# Fitting a minibinder to a Streptomyces RICIN domain-containing protein

The surface covered by the starting binder on this Streptomyces RICIN domain-containing protein is mostly loops, with a short stretch of strand. It mixes aromatic and small nonpolar side chains with aspartates and exposed backbone.

Target: DSAGWLKNPAPAPGRVPSGVAGKCMDVNGANDADGTAVQTWSCGDSANQYWSAYTDGTLRSLGKCLDAAGGATANGTKVQLWACHGGSNQKWEPYNGSYRNPASGRCLDVPGPPTADDTHLVLCDCNGGSNQKSPTLTTAGT

Starting binder, 89 residues: KNYEKDDREIFRRAYEKFVKKNPELKSIEAMRAKAEEFREIFLKEFKKFFKEKGLSEEDYKKQLKKFKEYTADDLILLGVFYYDKYKKQ

Folding the sequences together gives this model.
């Protein structure tokens, strides 16, 4: 509706499956340090696999933001956990079943066809493939 | 940086009180149903911690503003995270 997103409220946090069967977006080792890799990992009931989509365009886990490393925009740029600062490399929008970073024009991507845990997510040109599909986390009250 | 160690302790105290009051809650999803109760406990522990440490009024306001950025759901997720990560050390 024309009311748009409420400023600040987030939907209930939930796990974000990667689109690789049985895998979820995971903050590596449940480590909340800036620069910690965001990866695929077998889905479990742990806080480091819960992500909230905030109305400011951020995706958050463990009190920090999903972040394209170094503010880089190229294909292959690693995606990490970093303290929220409002920068364009921390903005993500739902896009055709995936998440797109508008500043780069690229999507969140599980590189290659991995069948194992521990695959670091990257930016990649949006292609609609299964390695870019995530279940959507809807923003509450929109 | 100094705030992260303080944050760990405040969340640990709040989480311990929360689970003592709610011993039947065994999953993150169950705990999220009581996220507002956790927020209330957390804010009381935060205020108590502020007095114990003698933090300045400016530090108190800065830390309170930081915590107000979180939803109750995210606060309890942080509680679970800090308790699991740092209790075992």
């Amino acid at each position: 509706d024309s009311a748009g997103w409420l400023k600040n409220p987030a939907p209930a946090p939930g796990r974000v499956p990667s689109g690789v069967a049985g895998k979820c977006m995971d903050v590596n080792g449940a480590n909340d340090a800036d620069g910690t890799a965001v990866q695929t990992w077998s889905c479990g009931d742990s806080a480091n696999q819960y992500w909230s989509a905030y109305t400011d365009g951020t995706l958050r886990s463990l009190g920090k933001c999903l972040d394209a490393a170094g503010g880089a925009t190229a294909n292959g740029t690693k995606v990490q956990l970093w303290a929220c600062h409002g920068g364009s490399n921390q903005k993500w929008e739902p896009y055709n079943g995936s998440y797109r970073n508008p500043a780069s024009g690229r999507c969140l991507d599980v590189p290659g066809p991995p069948t194992a845990d521990d695959t670091h997510l990257v930016l990649c040109d949006c292609n609609g493939g299964s390695n870019q599909k995530s279940p959507t986390l809807t923003t509450a009250g929109t | 940086k100094n705030y992260e160690k303080d944050d760990r302790e405040i969340f640990r105290r709040a989480y311990e009180k929360f689970v003592k009051k709610n011993p039947e809650l065994k999953s993150i999803e169950a705990m999220r149903a009581k996220a507002e109760e956790f927020r209330e406990i957390f804010l009381k522990e935060f205020k108590k911690f502020f007095k114990e440490k003698g933090l300045s009024e400016e530090d108190y306001k800065k830390q309170l503003k930081k915590f107000k950025e979180y939803t109750a759901d995210d606060l309890i997720l942080l509680g679970v995270f800090y308790y699991d990560k740092y209790k075992k050390q």

Binder helix 4 supplies most of the contacts. Its D74 hydrogen-bonds to target S52 and Y54, while its L77, L78 and F81 cover a patch including target A47, Y50 and L62. From helix 2, I28 rests on target D45, S46 and Y50.

All structures and outcomes here are computed, with nothing measured experimentally. Each candidate is built from and compared with the best design so far, called the reference.

## 1. Positions 32, 73 and 81

Changing R to S at position 32, D to E at 73 and F to M at 81 is predicted to be damaging. In the reference, binder R32 and D73 touch target P13, and binder F81 covers target A30, D32 and L62. The candidate cannot be placed reliably, so its contacts are unknown.

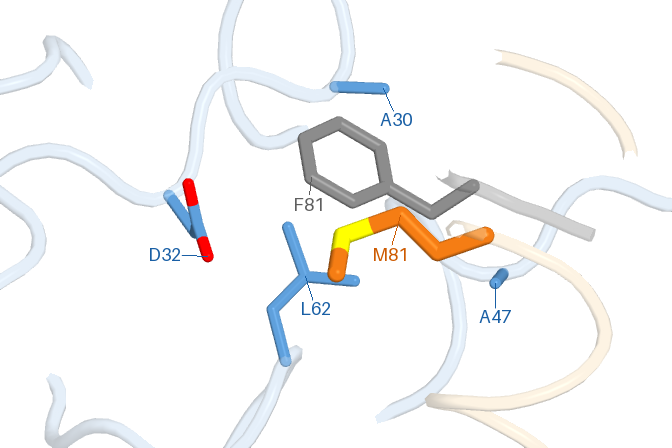
F to M at position 81, old side chain gray and new orange, with target A30, D32, A47 and L62 in blue. Here and below, any dashes link polar atoms that lie close in one sampled model; the text goes by what most predictions agree on, which may be fewer bonds.

## 2. Positions 32, 33 and 78

R to K at position 32, A to K at 33 and L to S at 78 are together predicted to be severely damaging. No dependable complex emerges. Serine may forfeit binder L78's packing against target L62 and G63, and lysine may not reproduce binder R32's hydrogen bond to the target P13 backbone.

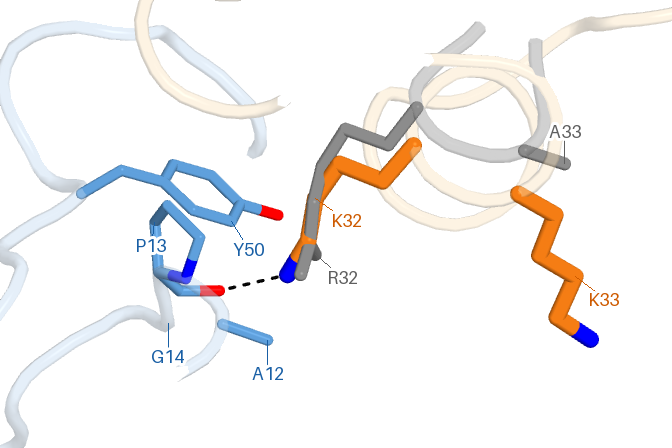
R to K at position 32 and A to K at 33, with target A12, P13 and Y50.

## 3. Positions 55, 71 and 81

With L to F at position 55, T to Y at 71 and F to Y at 81, the effect is predicted to be strongly advantageous. This candidate becomes the reference.

Binder T71 only grazes the target, whereas Y71 lies against target L6 through P9 and S52 through Y54, hydrogen-bonding to the A53 backbone and, through its own backbone, to Y54. Binder Y81 keeps the phenylalanine's packing and adds hydrogen bonds to target A30 and D32. Both sites plausibly suit a ring with a polar tip, though their contributions cannot be separated. Binder F55 makes no lasting contact.

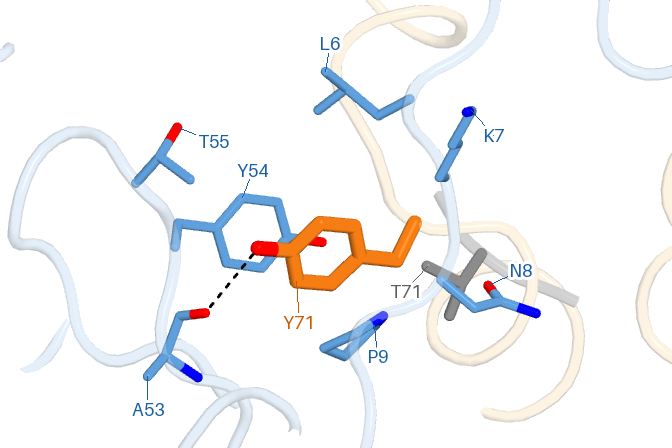
T to Y at position 71, with target L6 through P9, A53 and Y54.

## 4. Positions 36, 39 and 67

The combination of E to K at position 36, R to Y at 39 and F to V at 67 is predicted to be damaging. Binder Y39 still meets target W5 but lacks the arginine's hydrogen bond to the target L6 backbone. Binder Y71 also loses target L6 and N8 while gaining A10, suggesting a looser hold on this loop.

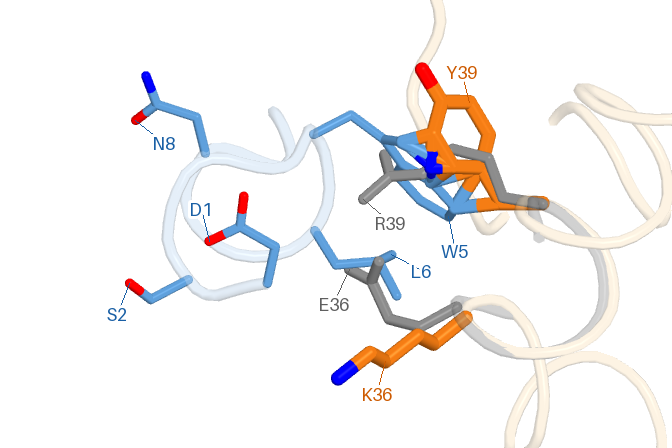
R to Y at position 39 and E to K at 36, with target W5, L6 and N8.

## 5. Positions 36, 73 and 82

Changing E to L at position 36, D to K at 73 and Y to E at 82 is predicted to be very damaging. The binder's placement becomes uncertain. Lysine could disrupt binder D73's hydrogen bonding to target N8, and binder E82 could repel target D32.

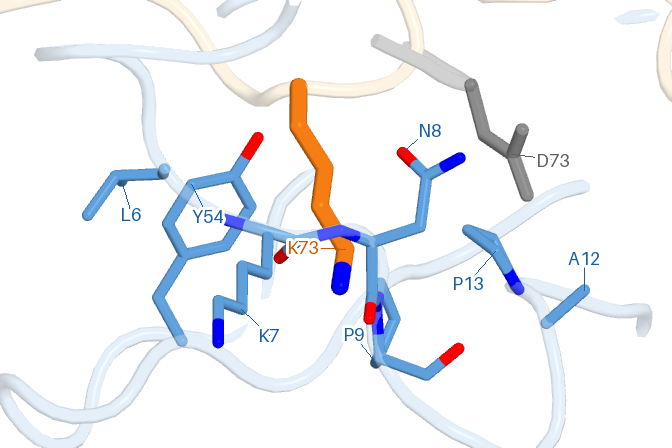
D to K at position 73, overlaid on the reference pose, with target N8 and P13.

## 6. Positions 39, 72 and 76

R to L at position 39, A to I at 72 and I to V at 76 are jointly predicted to be advantageous, and all carry forward.

Binder L39 gives up the hydrogen bond to target L6 and sits against target S2 and W5. Binder I72 contacts target W5 and K7 and pairs backbone to backbone with L6, while binder V76 stays off the interface. Binder F67 now leans on target W5 too, and binder E36 gains a hydrogen bond to target S2 and a salt bridge to K7. Better burial of the tryptophan ring is a likely contributor.

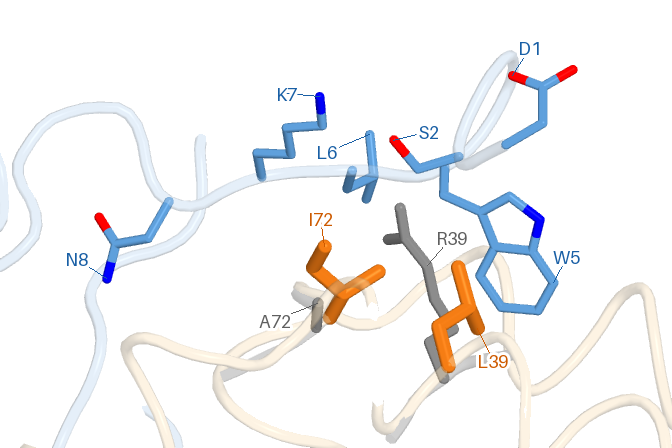
A to I at position 72 and R to L at 39, with target S2, W5, L6 and K7.

## 7. Positions 31, 73 and 82

For M to L at position 31, D to E at 73 and Y to Q at 82, the predicted effect is severely damaging. The old residues touch the target lightly at most, and the new ones make no stable contact. Yet the binder shifts, its E36 losing target S2 and K7 and its L64 losing target W5. The local contacts do not explain why.

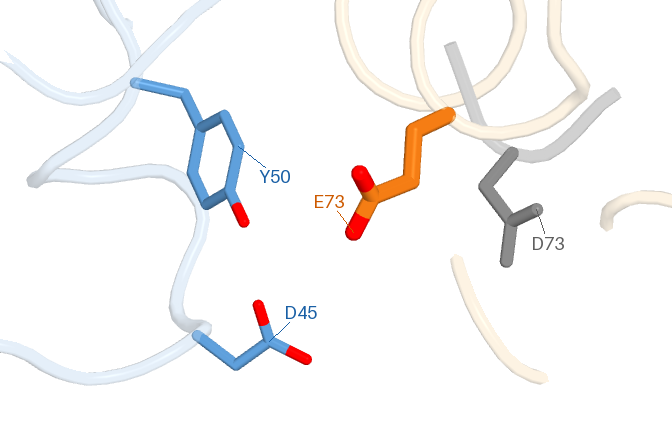
D to E at position 73, with the old binder overlaid on the new pose and target D45 and Y50 drawn.

## 8. Positions 71, 77 and 81

Changing Y to S at position 71, L to I at 77 and Y to F at 81 is predicted to be damaging. Binder S71 hydrogen-bonds to target N8 but no longer packs along the strand. Binder I77 keeps the same partners, and F81 retains its packing without the hydrogen bonds. Losing either tyrosine could account for the decline.

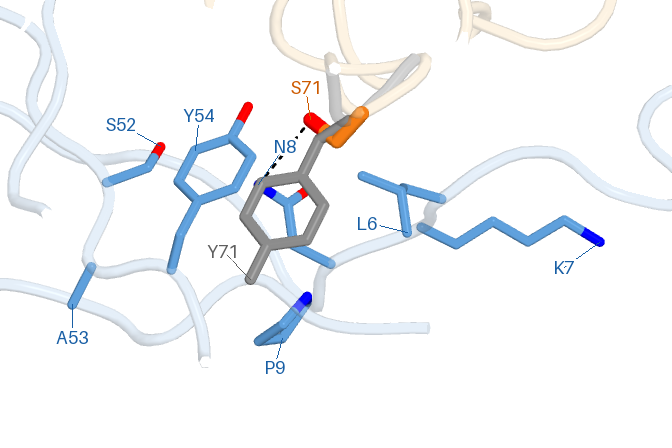
Y to S at position 71, with target L6 through P9 and S52 through Y54.

## 9. Positions 29, 68 and 85

Together, E to W at position 29, K to V at 68 and K to Y at 85 are predicted to be highly damaging. The old residues contact target P13, W5 and A30, respectively. Without a trustworthy model of the new complex, the cause stays open.

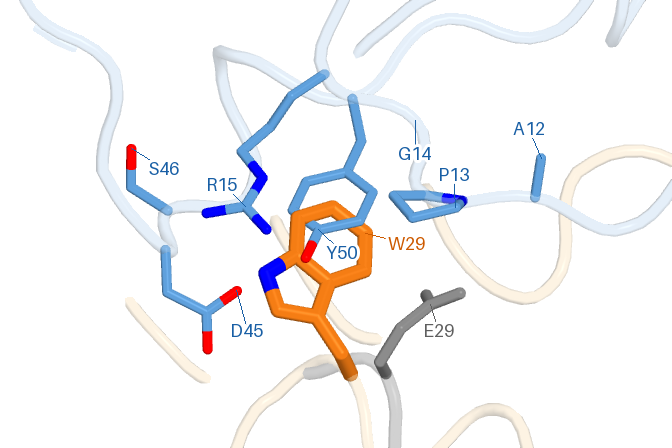
E to W at position 29, overlaid on the reference pose, with target P13, R15 and D45.

## 10. Positions 64, 71 and 72

The set of L to E at position 64, Y to M at 71 and I to L at 72 is predicted to be severely damaging. The candidate finds no clear placement. Binder L64 and I72 both touch target W5 in the reference, so a charge or different branching may fit poorly there. Methionine also lacks binder Y71's ring and hydroxyl.

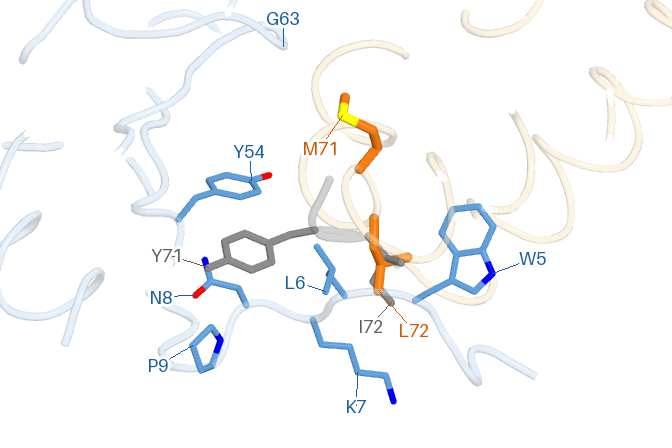
Y to M at position 71 and I to L at 72, overlaid on the reference pose, with target W5, K7 and Y54.

## 11. Positions 39, 40 and 43

Changing L to D at position 39, E to S at 40 and L to I at 43 is predicted to be very damaging. Both reference leucines lie against target W5, while binder E40 only brushes target D1. The new geometry is unreliable, but burying aspartate beside a tryptophan would probably be costly.

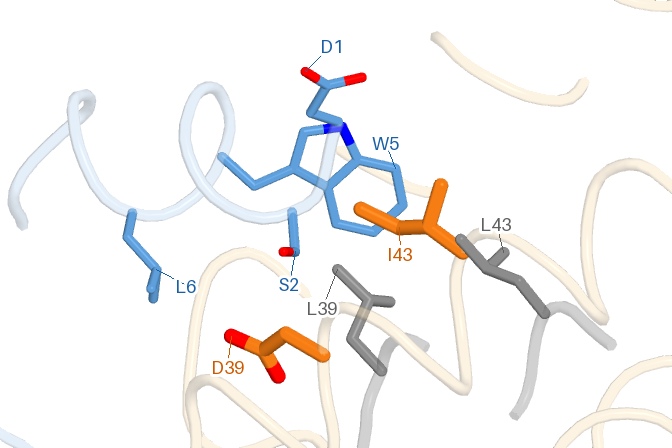
L to I at position 43 and L to D at 39, with target S2 and W5.

## 12. Positions 12, 32 and 73

R to F at position 12, R to L at 32 and D to E at 73 are predicted to be advantageous as a group, giving a new reference.

Binder F12 stays clear of the target, and binder L32 preserves the contact with target Y50. The longer E73 packs against target N8 and hydrogen-bonds to its backbone, where aspartate hardly reaches. That may help, but the same change appears in candidates 1 and 7, so it guarantees nothing alone.

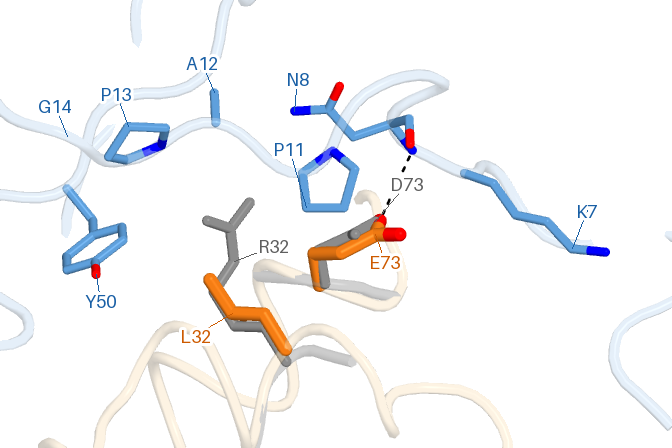
R to L at position 32 and D to E at 73, with target N8, P13 and Y50.

## 13. Positions 40, 71 and 82

With E to K at position 40, Y to Q at 71 and Y to R at 82, the effect is predicted to be damaging. Binder Q71 retains only its backbone hydrogen bond to target Y54, and binder I72 loses its pairing with target L6. Binder K40 has no stable partner. A new salt bridge from binder R82 to target D32 apparently cannot compensate.

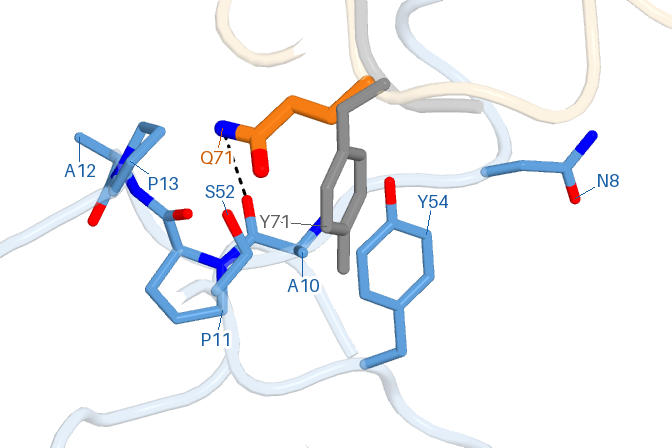
Y to Q at position 71, with target N8, S52 and Y54.

## 14. Positions 27, 71 and 72

Changing S to D at position 27, Y to T at 71 and I to A at 72 is predicted to be strongly damaging. Binder T71 keeps only target L6 and Y54, and binder A72 scarcely reaches target W5, so lost packing is a likely cause. Binder D27 skims target D45 as serine does, but may add repulsion.

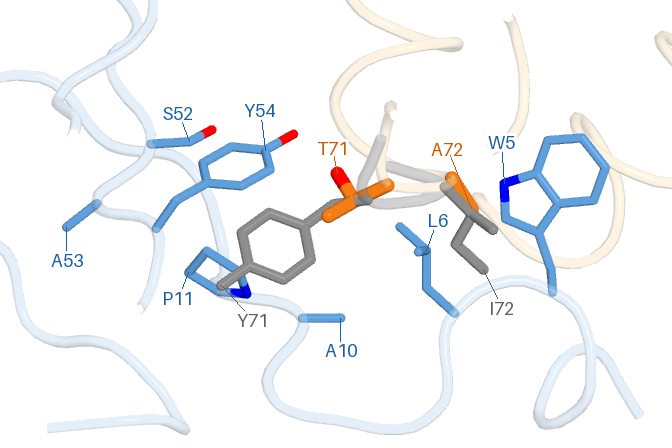
Y to T at position 71 and I to A at 72, with target W5, L6 and Y54.

## 15. Positions 43, 72 and 78

L to Y at position 43, I to F at 72 and L to W at 78 are collectively predicted to be damaging. The rings keep the old partners, with binder F72 adding target S2 and binder W78 adding target G63. Target K7 switches its salt bridge from binder E36 to E73. Crowding is possible, but the contacts give no clear explanation.

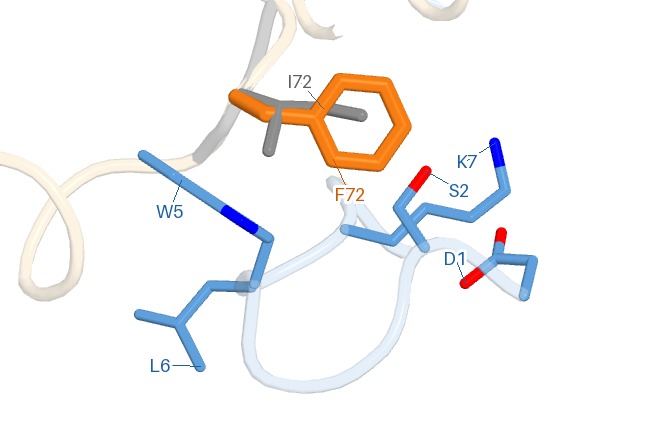
I to F at position 72, with target S2, W5, L6 and K7.

## 16. Positions 39, 71 and 73

For L to R at position 39, Y to R at 71 and E to A at 73, the predicted effect is damaging. Binder R71 keeps the hydrogen bonds to the strand but trades target L6 through N8 for P11. Binder A73 loses target N8, and binder R39 loses target S2, again suggesting that the target's N-terminal loop matters.

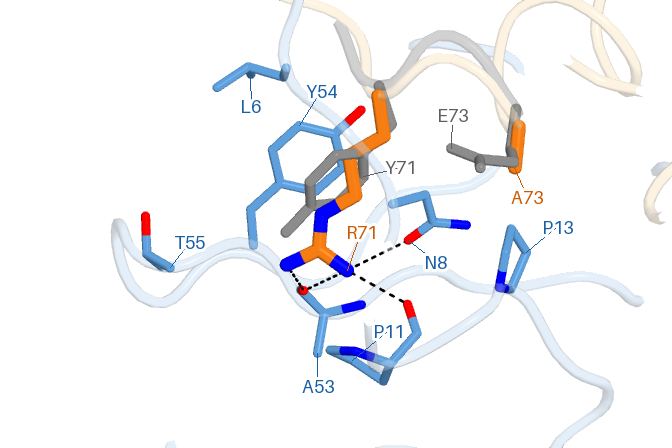
Y to R at position 71 and E to A at 73, with target N8, P11, A53 and Y54.

## 17. Positions 71, 73 and 77

Changing Y to S at position 71, E to D at 73 and L to A at 77 is predicted to be severely damaging. Binder S71 loses the strand packing, binder D73 leaves target N8 for P13, and binder A77 only grazes target A47 and Y50. The shorter side chains probably leave the interface underfilled.

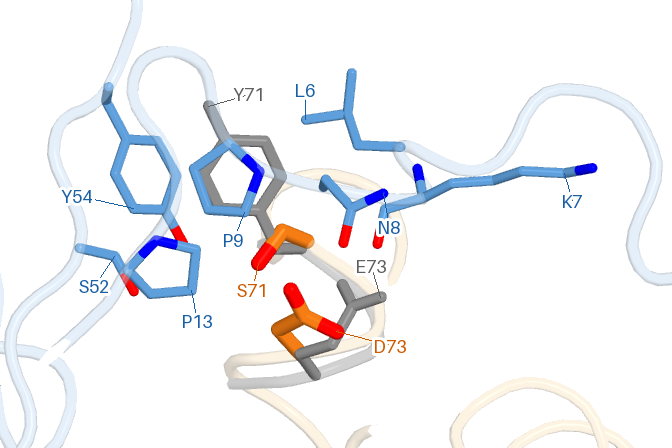
Y to S at position 71 and E to D at 73, with target L6, N8, P13 and Y54.

## What this target wants

Candidate 12 is the best overall, carrying the changes from candidates 3, 6 and 12, which together are predicted to be strongly advantageous over the start.

Final binder: KNYEKDDREIFFRAYEKFVKKNPELKSIEAMLAKAEEFLEIFLKEFKKFFKEKGFSEEDYKKQLKKFKEYYIEDLVLLGVYYYDKYKKQ

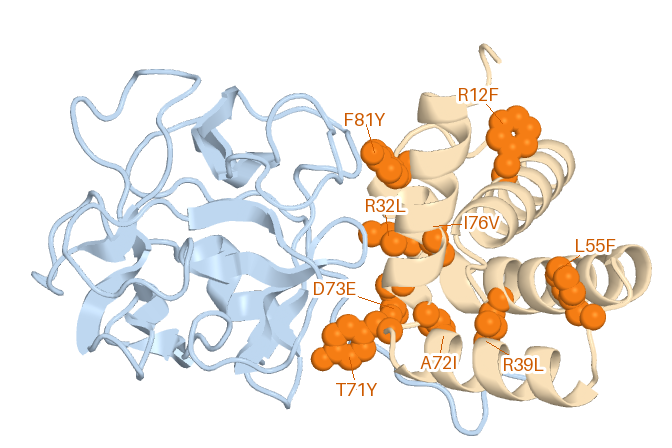
The final complex, target pale blue and binder pale orange, with side chains that differ from the start as orange spheres.

The predictions favor a nonpolar pocket around target W5, formed by binder L39, L43, L64, F67, I72, L75 and the side chain of K68. They favor tyrosine at binder position 71, spanning the target's N-terminal loop and strand, and at 81, combining packing with hydrogen bonds to target A30 and D32.

Aliphatic binder residues I28, L32, L77, L78 and V80 cover the patch around target A47, Y50 and L62. Acidic binder residues supply polar anchors: E36 to target S2 and K7, E73 to target N8, and D74 to target S52 and Y54.

Because changes always come in groups, each preference is an inference. With that limit, the predictions argue against replacing binder Y71, putting acids at binder positions 39 or 64, shrinking 72, 77 or 78, or crowding 43, 72 and 78 with aromatic rings at once.